The target is a bacterial transposase IS200-like domain-containing protein.

Target sequence: MHDWQSLSHVRWDCKYDVVIVPKYRRRLLYGKFRSDVGRILRDLCRQKGVEVLEGTLRPDHVHMCLQIAPKFSLAFVIGFLKGKSEVRIHRELMSAHRVKGTHFWSRGYCVITVGLDELTVRKYIRHQEEEEKRQLDLELE

Starting minibinder sequence: QEEPLSILPFEHDGNIYLAIFRGKKLKEVYILENGKFIKLEGEDFKKIEEIAKKNFKYMLSLIQ

A model of the two together, with the target as the first chain:
Amino acid sequence: MHDWQSLSHVRWDCKYDVVIVPKYRRRLLYGKFRSDVGRILRDLCRQKGVEVLEGTLRPDHVHMCLQIAPKFSLAFVIGFLKGKSEVRIHRELMSAHRVKGTHFWSRGYCVITVGLDELTVRKYIRHQEEEEKRQLDLELE
Amino acid sequence: QEEPLSILPFEHDGNIYLAIFRGKKLKEVYILENGKFIKLEGEDFKKIEEIAKKNFKYMLSLIQ
């Protein structure tokens, strides 16, 4: 059986290597907690039709290779994954240990891809501005 | 085969930056000011250049 990419190559034109890191480079991702965080991230990807081609959770970071449908912006997907996973992690996995005003993920992350044009960069910058505003609003609540 | 693009948001000294790399080469850096990313040029770019490269090197080490 061919993988889904060979059947849908007309729809899918972008693969992204994404690295996100827990705040302060904390080494938190192991055991059951790692499994639960992985499940949360996969669930969120499924909600947006994002295919996780490869995924690795190490104690101090997550590396994912993502296929993102053309209708979703990269910045939106990354902001969605980090933002929603943070909420779920705090609510479902860390409620007794949550320190108010702290974020689970570092603001620093990296996205690497092949096949770029200037329009993609400009769109990313605009959408990242929206994500930074959303993040600020959450901190004020 | 074109070199990959890397998009690297990072925080330094209380400021939010966004760096764009092509391969290993730093192409552009922006600073977030009043809800907008402003492109850094000249001396402002030079001041942040090595910090952006350090953050990128760290992130690349995590992919291995």

All structures and binding outcomes here are predicted by computation rather than measured.

I7V/L62Q is expected to weaken binding greatly. In the starting design, our first template, the binder's Ile7 pairs its backbone with the target's Val111 and leans on Tyr124, while Leu62, in the binder's helix, meets the target's Val19 and His61. The changes shorten one hydrophobic side chain and make the other polar. No reliable complex emerges, so we cannot trace the damage to either.

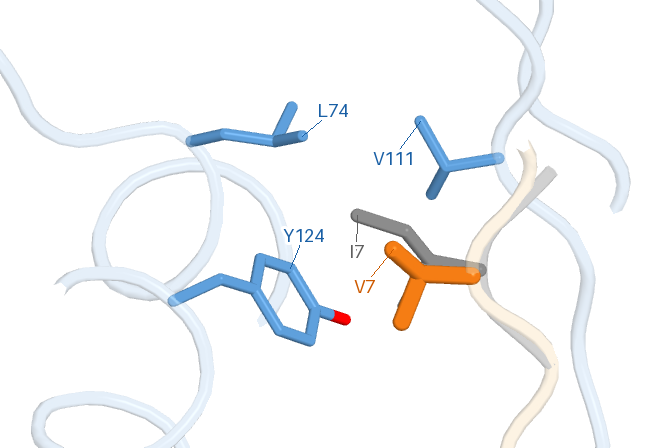
I7V laid onto the template's pose near the target's Leu74, Val111 and Tyr124, with the old side chain gray, the new one orange and target residues blue. These views use one predicted model apiece and draw its polar contacts as dashes; a bond that most other predictions lack is treated as absent in the text.

P9H/G35F — predicted call: better. In the binder's first strand, His9 keeps proline's backbone pairing with the target's Tyr109, adds hydrogen bonds to Tyr109 and Tyr124, and reaches Gln128. In a binder loop, Gly35 only grazed the target's Glu129, whereas Phe35 lies against Glu132, Lys133 and Leu136. Even charged residues offer a ring some nonpolar surface along their carbon chains. Either change could account for the gain, and both enter the template.

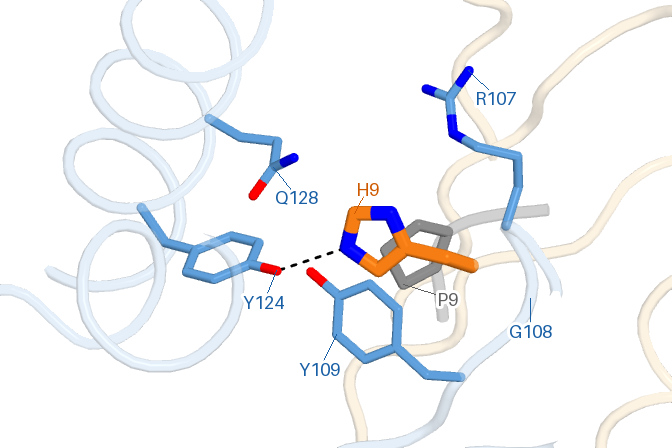
P9H beside the target's Tyr109, Tyr124 and Gln128.

Should I7V/Y30F be adopted, the target is predicted to be held far more weakly. The binder's Val7 keeps isoleucine's contacts with the target's Val111 and Tyr124. Phe30, in the third strand, still touches the target's Ile125 but lacks the hydroxyl that bonded to Arg122. The binder's His9 also loses a hydrogen bond to the target's Tyr109. These polar losses may contribute, though the shorter valine could too.

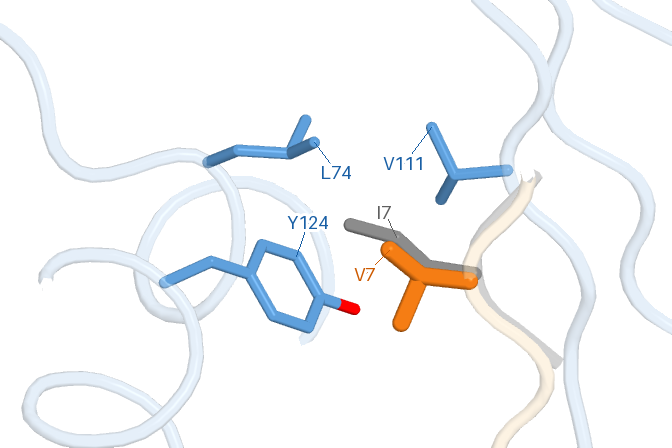
I7V near the target's Leu74, Val111 and Tyr124.

I7V/F37Y is expected to weaken binding. The binder shifts, so that Val7 pairs with the target's Thr113 instead of Val111, and the binder's His9 loses its hydrogen bonds to the target's Tyr109. In the fourth strand, Tyr37 keeps phenylalanine's contacts with the target's Ile125 and Glu129 but leaves Gln128. Every design with Val7 has fared poorly, which suggests that the larger isoleucine matters, although I7V is never tested alone.

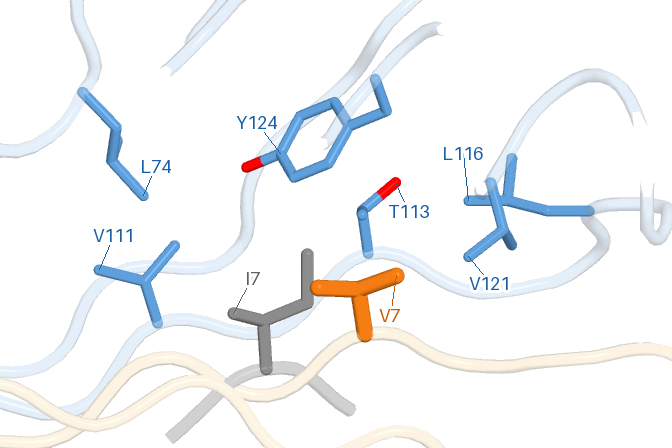
I7V with the target's Val111, Thr113, Val121 and Tyr124.

H9L/F35Y/K36R — predicted call: worse. The binder's Leu9 touches the target's Leu74 and Tyr109 but cannot make histidine's side-chain hydrogen bonds, and its backbone moves over to Val111 as the strand slides. Tyr35 loses phenylalanine's contact with the target's Leu136, while Arg36, like lysine, only brushes Glu129. The two features introduced by P9H/G35F are both eroded, a plausible reason for the decline.

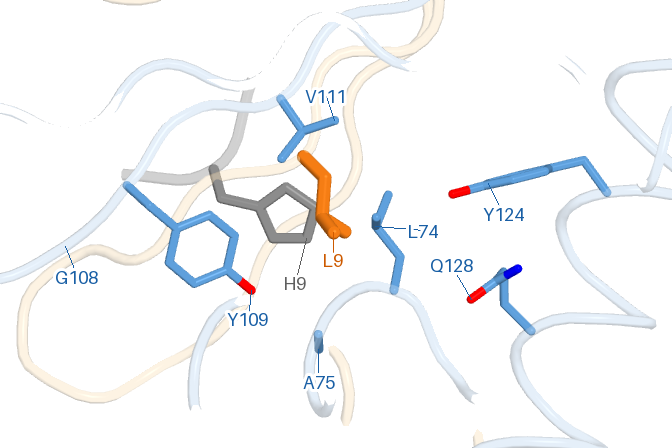
H9L among the target's Leu74, Tyr109, Val111 and Tyr124.

With N55L adopted, the predicted hold on the target is weaker. At this position in the binder's helix, both asparagine and leucine merely skim the target's Arg25. The visible difference lies elsewhere: the binder's His9 trades its side-chain bonds to the target's Tyr109 and Tyr124 for bonds to Glu132 and the Arg107 backbone. Local contacts do not explain the result, but leucine finds no hydrophobic partner in this pose.

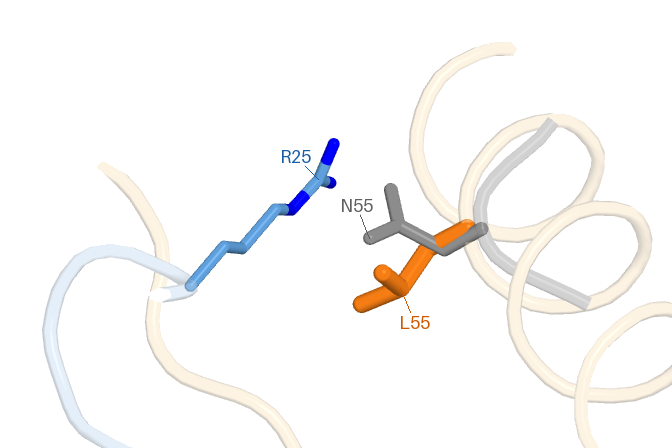
N55L and the target's Arg25.

E28Q/F37H is expected to weaken binding sharply. Glu28, in the binder's third strand, forms a salt bridge with the target's Arg122, though it also sits near the like-charged Glu118. Neutral Gln28 makes no lasting contact, and the binder's Tyr30 loses its bond to Arg122 as well. His37 preserves phenylalanine's contacts and adds a hydrogen bond to the target's Glu129. Letting go of Arg122 looks the likelier cost, but the changes are not separated.

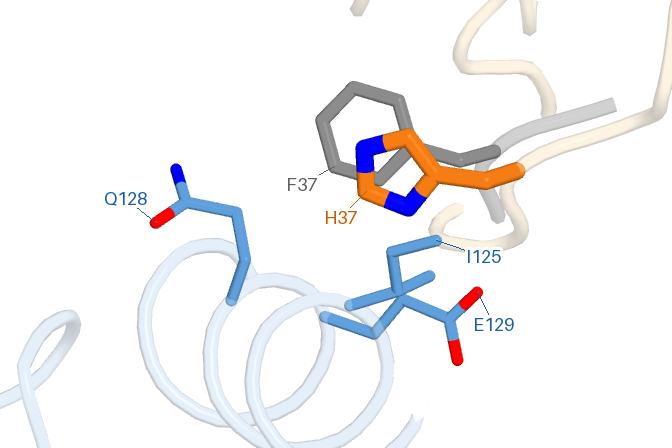
F37H against the target's Ile125, Gln128 and Glu129.

F35Y/K36D/N55Y — predicted call: worse. The binder's Tyr35 keeps the target's Glu132 and Leu136 but loses contact with Lys133, which now forms a salt bridge with the binder's Asp36. That aspartate also lies near the target's Glu129, so attraction comes with repulsion. Tyr55 reaches the target's Cys110, which asparagine did not. New contacts evidently do not guarantee a gain, and we cannot say which change is responsible.

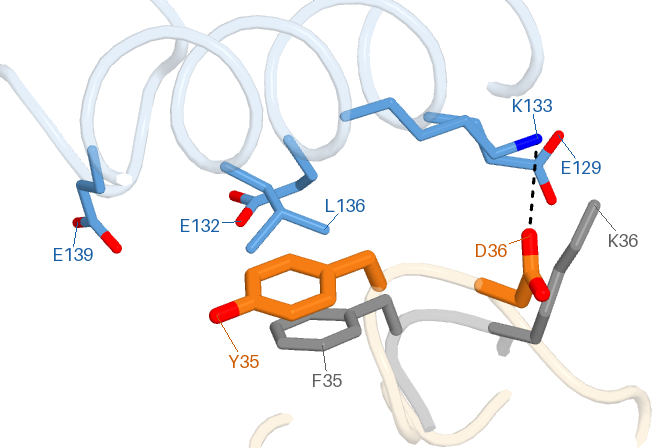
F35Y and K36D beside the target's Glu129, Glu132, Lys133 and Leu136.

Should E11D/N55L/Y58F be adopted, the modelled grip on the target tightens. The binder's first strand slides two residues along the target: Leu5 now pairs with the target's Gly115 and Leu116, and His9 with its Val111. The binder's Asp11 rests on the target's Gly108 and pairs with Tyr109, where glutamate only grazed Arg107. Leu55 now meets the target's Cys110, while Phe58 touches Arg25 more lightly than tyrosine did.

A similar slide appeared in designs that fared worse, so the gain may depend on the extra pairing at Asp11 and a partner for Leu55. Notice that N55L was unfavorable alone: a change's value can depend on its company. All three changes join the template.

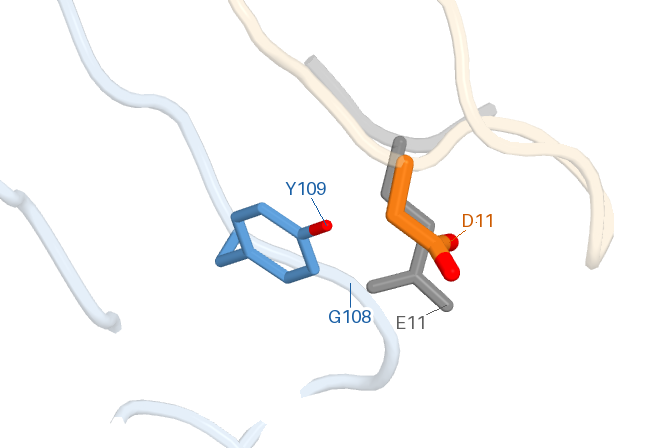
E11D near the target's Gly108 and Tyr109, with the old binder laid onto the new pose.

L8F/H9Y/K36Q is expected to weaken binding substantially. The binder's Leu8 spans the target's Cys110 and Ile112, but Phe8 keeps only Cys110. Tyr9 still bonds to the target's Tyr124, yet loses histidine's Gln128 contact and backbone pairing with Val111. The binder's Asp11 comes unpaired too, while Gln36 stays peripheral. Larger rings at neighboring positions probably keep the strand from seating.

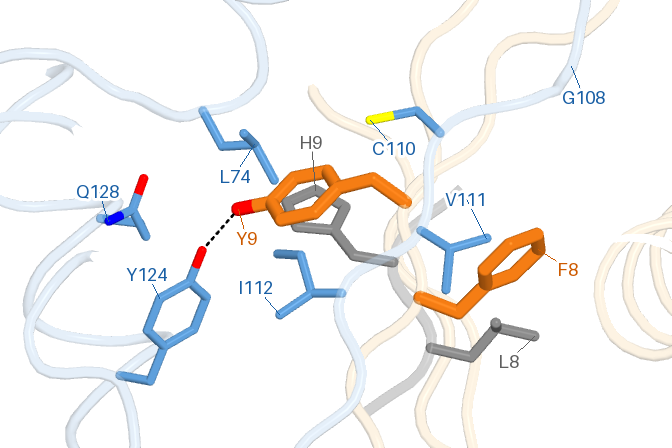
L8F and H9Y near the target's Cys110, Val111, Ile112 and Tyr124.

K36E/F56I — predicted call: worse. The binder's Glu36, like lysine, scarcely reaches the target's Glu129, though the two now share a charge. In the helix, Ile56 touches the target's Ile112 as phenylalanine did, but the binder's Leu8 loses its own contact there. The larger ring may help hold this hydrophobic cluster together; the charge reversal could also contribute.

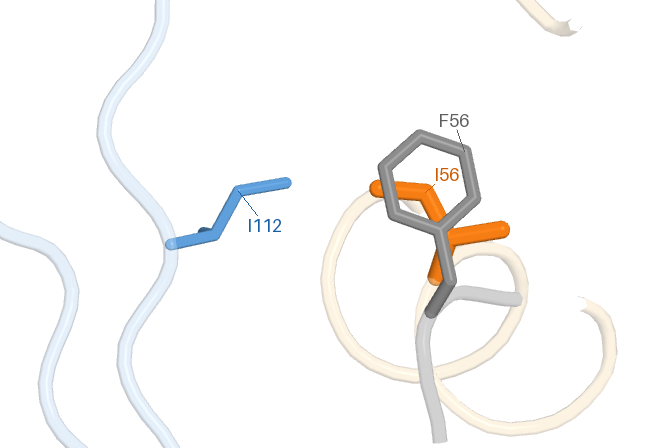
F56I next to the target's Ile112.

If L5I/K36A/F37T is adopted, a much weaker hold is predicted. The binder's Ile5 reproduces leucine's contacts, and Ala36 is as marginal as lysine. Thr37, however, gives up phenylalanine's close fit against the target's Ile125, Gln128 and Glu129, along with the backbone hydrogen bond to Glu129. The binder's Leu18 also leaves the target's Ile125. We can infer that threonine is too short to cover this helix, though it is not tested alone.

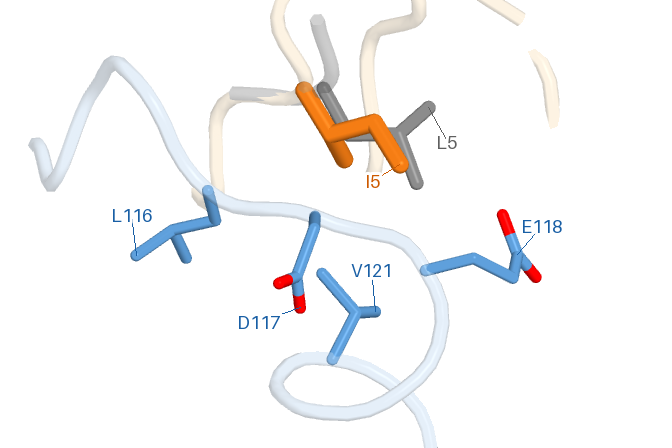
L5I with the target's Leu116, Asp117, Glu118 and Val121.

F58D is expected to weaken binding severely. In the binder's helix, Phe58 only lightly touches the target's Val19 and Arg25, and Asp58 makes no persistent contact. So small a loss hardly explains so large an effect. Aspartate favors helices poorly and puts a charge where a ring was, so it may unsettle the binder itself.

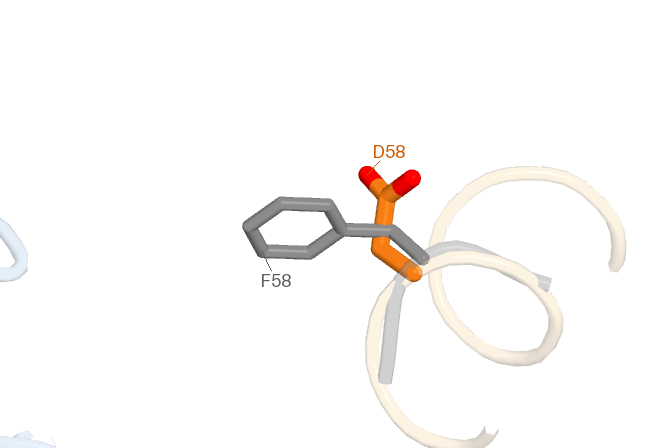
F58D with the old binder laid onto the new pose and no target residue close enough to draw.

I63F — predicted call: far worse. Near the end of the binder's helix, Ile63 touches the target's Asp17, whereas Phe63 also reaches the target's Val18, Val19, His63, Cys110 and Ile112. But the binder moves, and its first strand slips back to the earlier pairing. The ring seems to make room for itself at the expense of the wider interface.

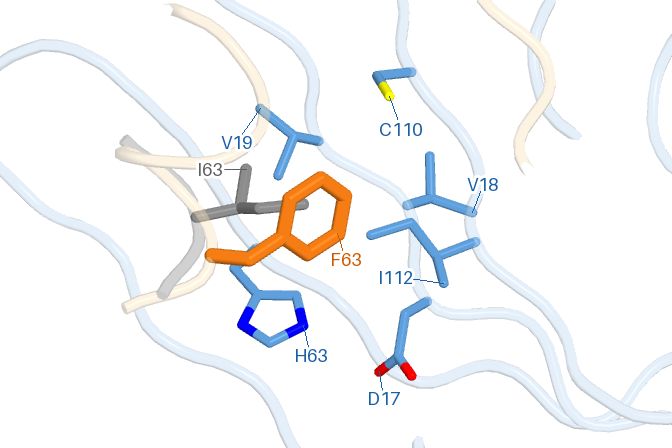
I63F among the target's Asp17, Val19, His63, Cys110 and Ile112, with the old binder laid onto the new pose.

Should L32M/F37Q be adopted, the target is predicted to be held about equally tightly. In the binder's third strand, Met32 loosens leucine's contact with the target's Glu132. Gln37 loses the target's Gln128 but retains Ile125 and Glu129, including the backbone hydrogen bond. The binder's Glu28 regains its salt bridge with the target's Arg122, perhaps offsetting the losses. The template stays unchanged.

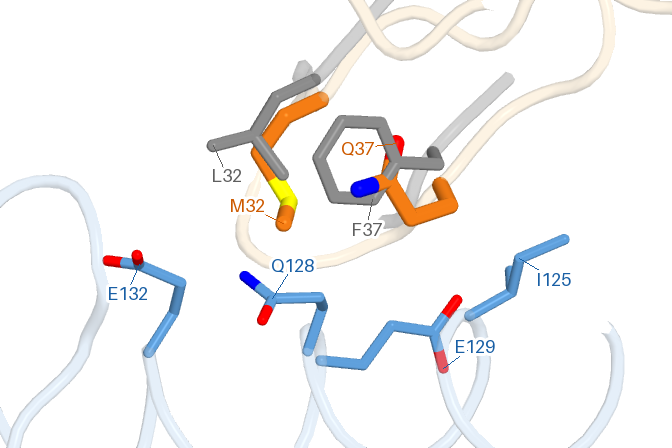
L32M and F37Q along the target's Ile125, Gln128, Glu129 and Glu132.

H9W/M59Y/L62Y is expected to weaken binding drastically. In the template, the binder's His9 sits by the target's Leu74, Tyr124 and Gln128, Met59 covers the target's Val19 and Cys110 through Ile112, and Leu62 touches the target's His61. All three become bulkier. Crowding is a reasonable guess, but without a trustworthy predicted complex we cannot locate it.

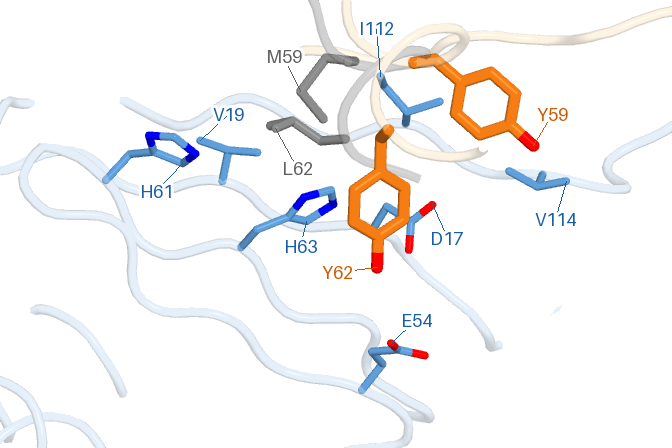
M59Y and L62Y near the target's Val19, His61, His63 and Ile112.

F37M — predicted call: no real difference. The binder's Met37 keeps phenylalanine's contacts with the target's Ile125, Gln128 and Glu129, and the backbone hydrogen bond survives. This single change shows that the position need not be aromatic, as a long, flexible side chain appears to cover the same surface. The template keeps Phe37.

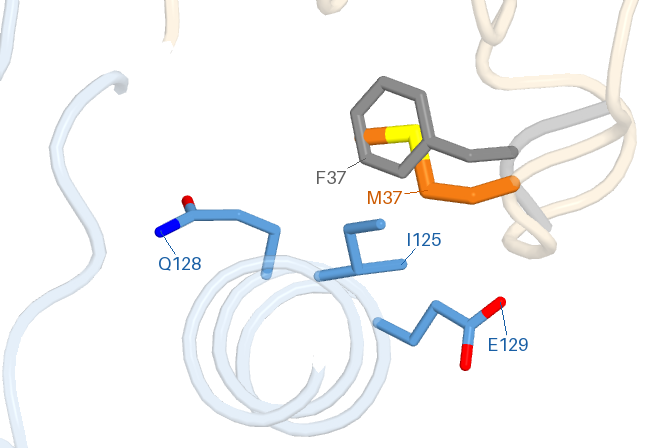
F37M against the target's Ile125, Gln128 and Glu129.

With P4K/H9Q/K46E adopted, the predicted hold is about the same. The binder's Lys4 touches the target's Gly115 just as proline did, and position 46 in the helix stays out of contact. Gln9 gives up histidine's contacts with the target's Leu74 and Gln128, but keeps the Val111 pairing and bonds to both Tyr109 and Tyr124. A medium-sized polar side chain apparently suffices here. None of these changes is carried forward.

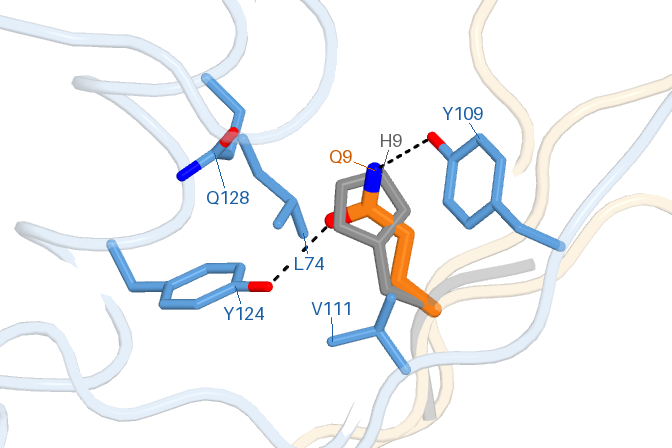
H9Q near the target's Tyr109, Val111 and Tyr124.

L62I is expected to improve binding. The binder's Leu62 touches only the target's His61, while Ile62 also reaches the target's Val19 and His63, and the neighboring binder residue Ile63 gains contact with that same His63. The two side chains are equal in size, so branching nearer the backbone probably fits this patch of sheet better. The change is kept.

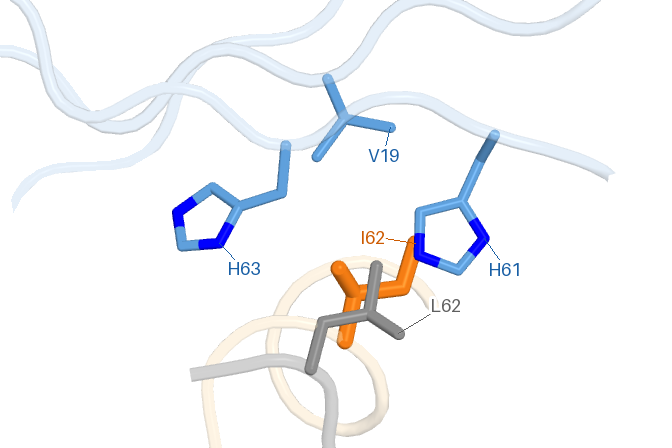
L62I with the target's Val19, His61 and His63.

The best design therefore carries P9H/E11D/G35F/N55L/Y58F/L62I. It has a confidently modelled interface and is predicted to bind far better than the starting design.

Final sequence: QEEPLSILHFDHDGNIYLAIFRGKKLKEVYILENFKFIKLEGEDFKKIEEIAKKLFKFMLSIIQ

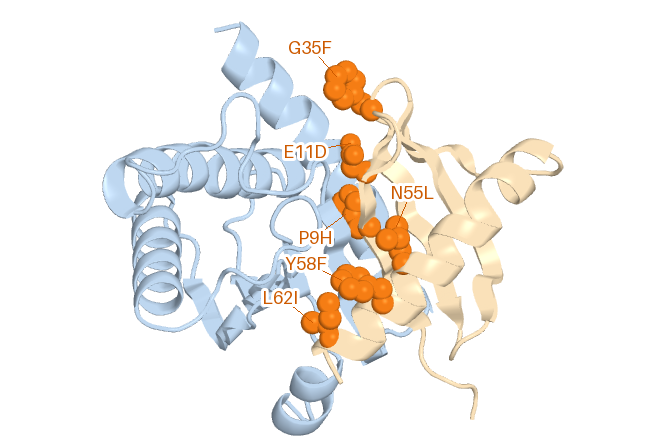
The whole final complex, with the target pale blue, the binder pale orange and side chains that differ from the start as orange spheres.

The predictions favor a binder that extends the target's sheet, with binder positions 5, 7, 9 and 11 pairing along the target's backbone from Leu116 to Tyr109. On that strand they favor Leu5 and Ile7 against the target's Leu116 and Val121, Leu8 over its Cys110 and Ile112, and histidine or glutamine at position 9 to bond with its Tyr124. Aspartate at position 11 accompanies the preferred pairing.

Along the target's helix, they favor hydrophobic cover of Val121, Tyr124 and Ile125 by the binder's Leu18, Ile20 and Tyr30. Position 37 needs reach, with phenylalanine, methionine and apparently glutamine all serving, while Phe35 covers the target's Glu132, Lys133 and Leu136. On the face of the target's sheet, they favor a closely fitted hydrophobic helix presenting Leu55, Phe56, Phe58, Met59, Ile62 and Ile63.

The clearest things to avoid, each tested alone, are aspartate at binder position 58 and phenylalanine at 63. Evidence from combined changes also argues against valine at 7, larger rings at 8, 9, 59 and 62, tyrosine at 35, threonine at 37, and removing the polar groups at 28 and 30 that can reach the target's Arg122. Throughout, the predictions favor side chains that fit while preserving the strand pairing over those that simply touch more of the target.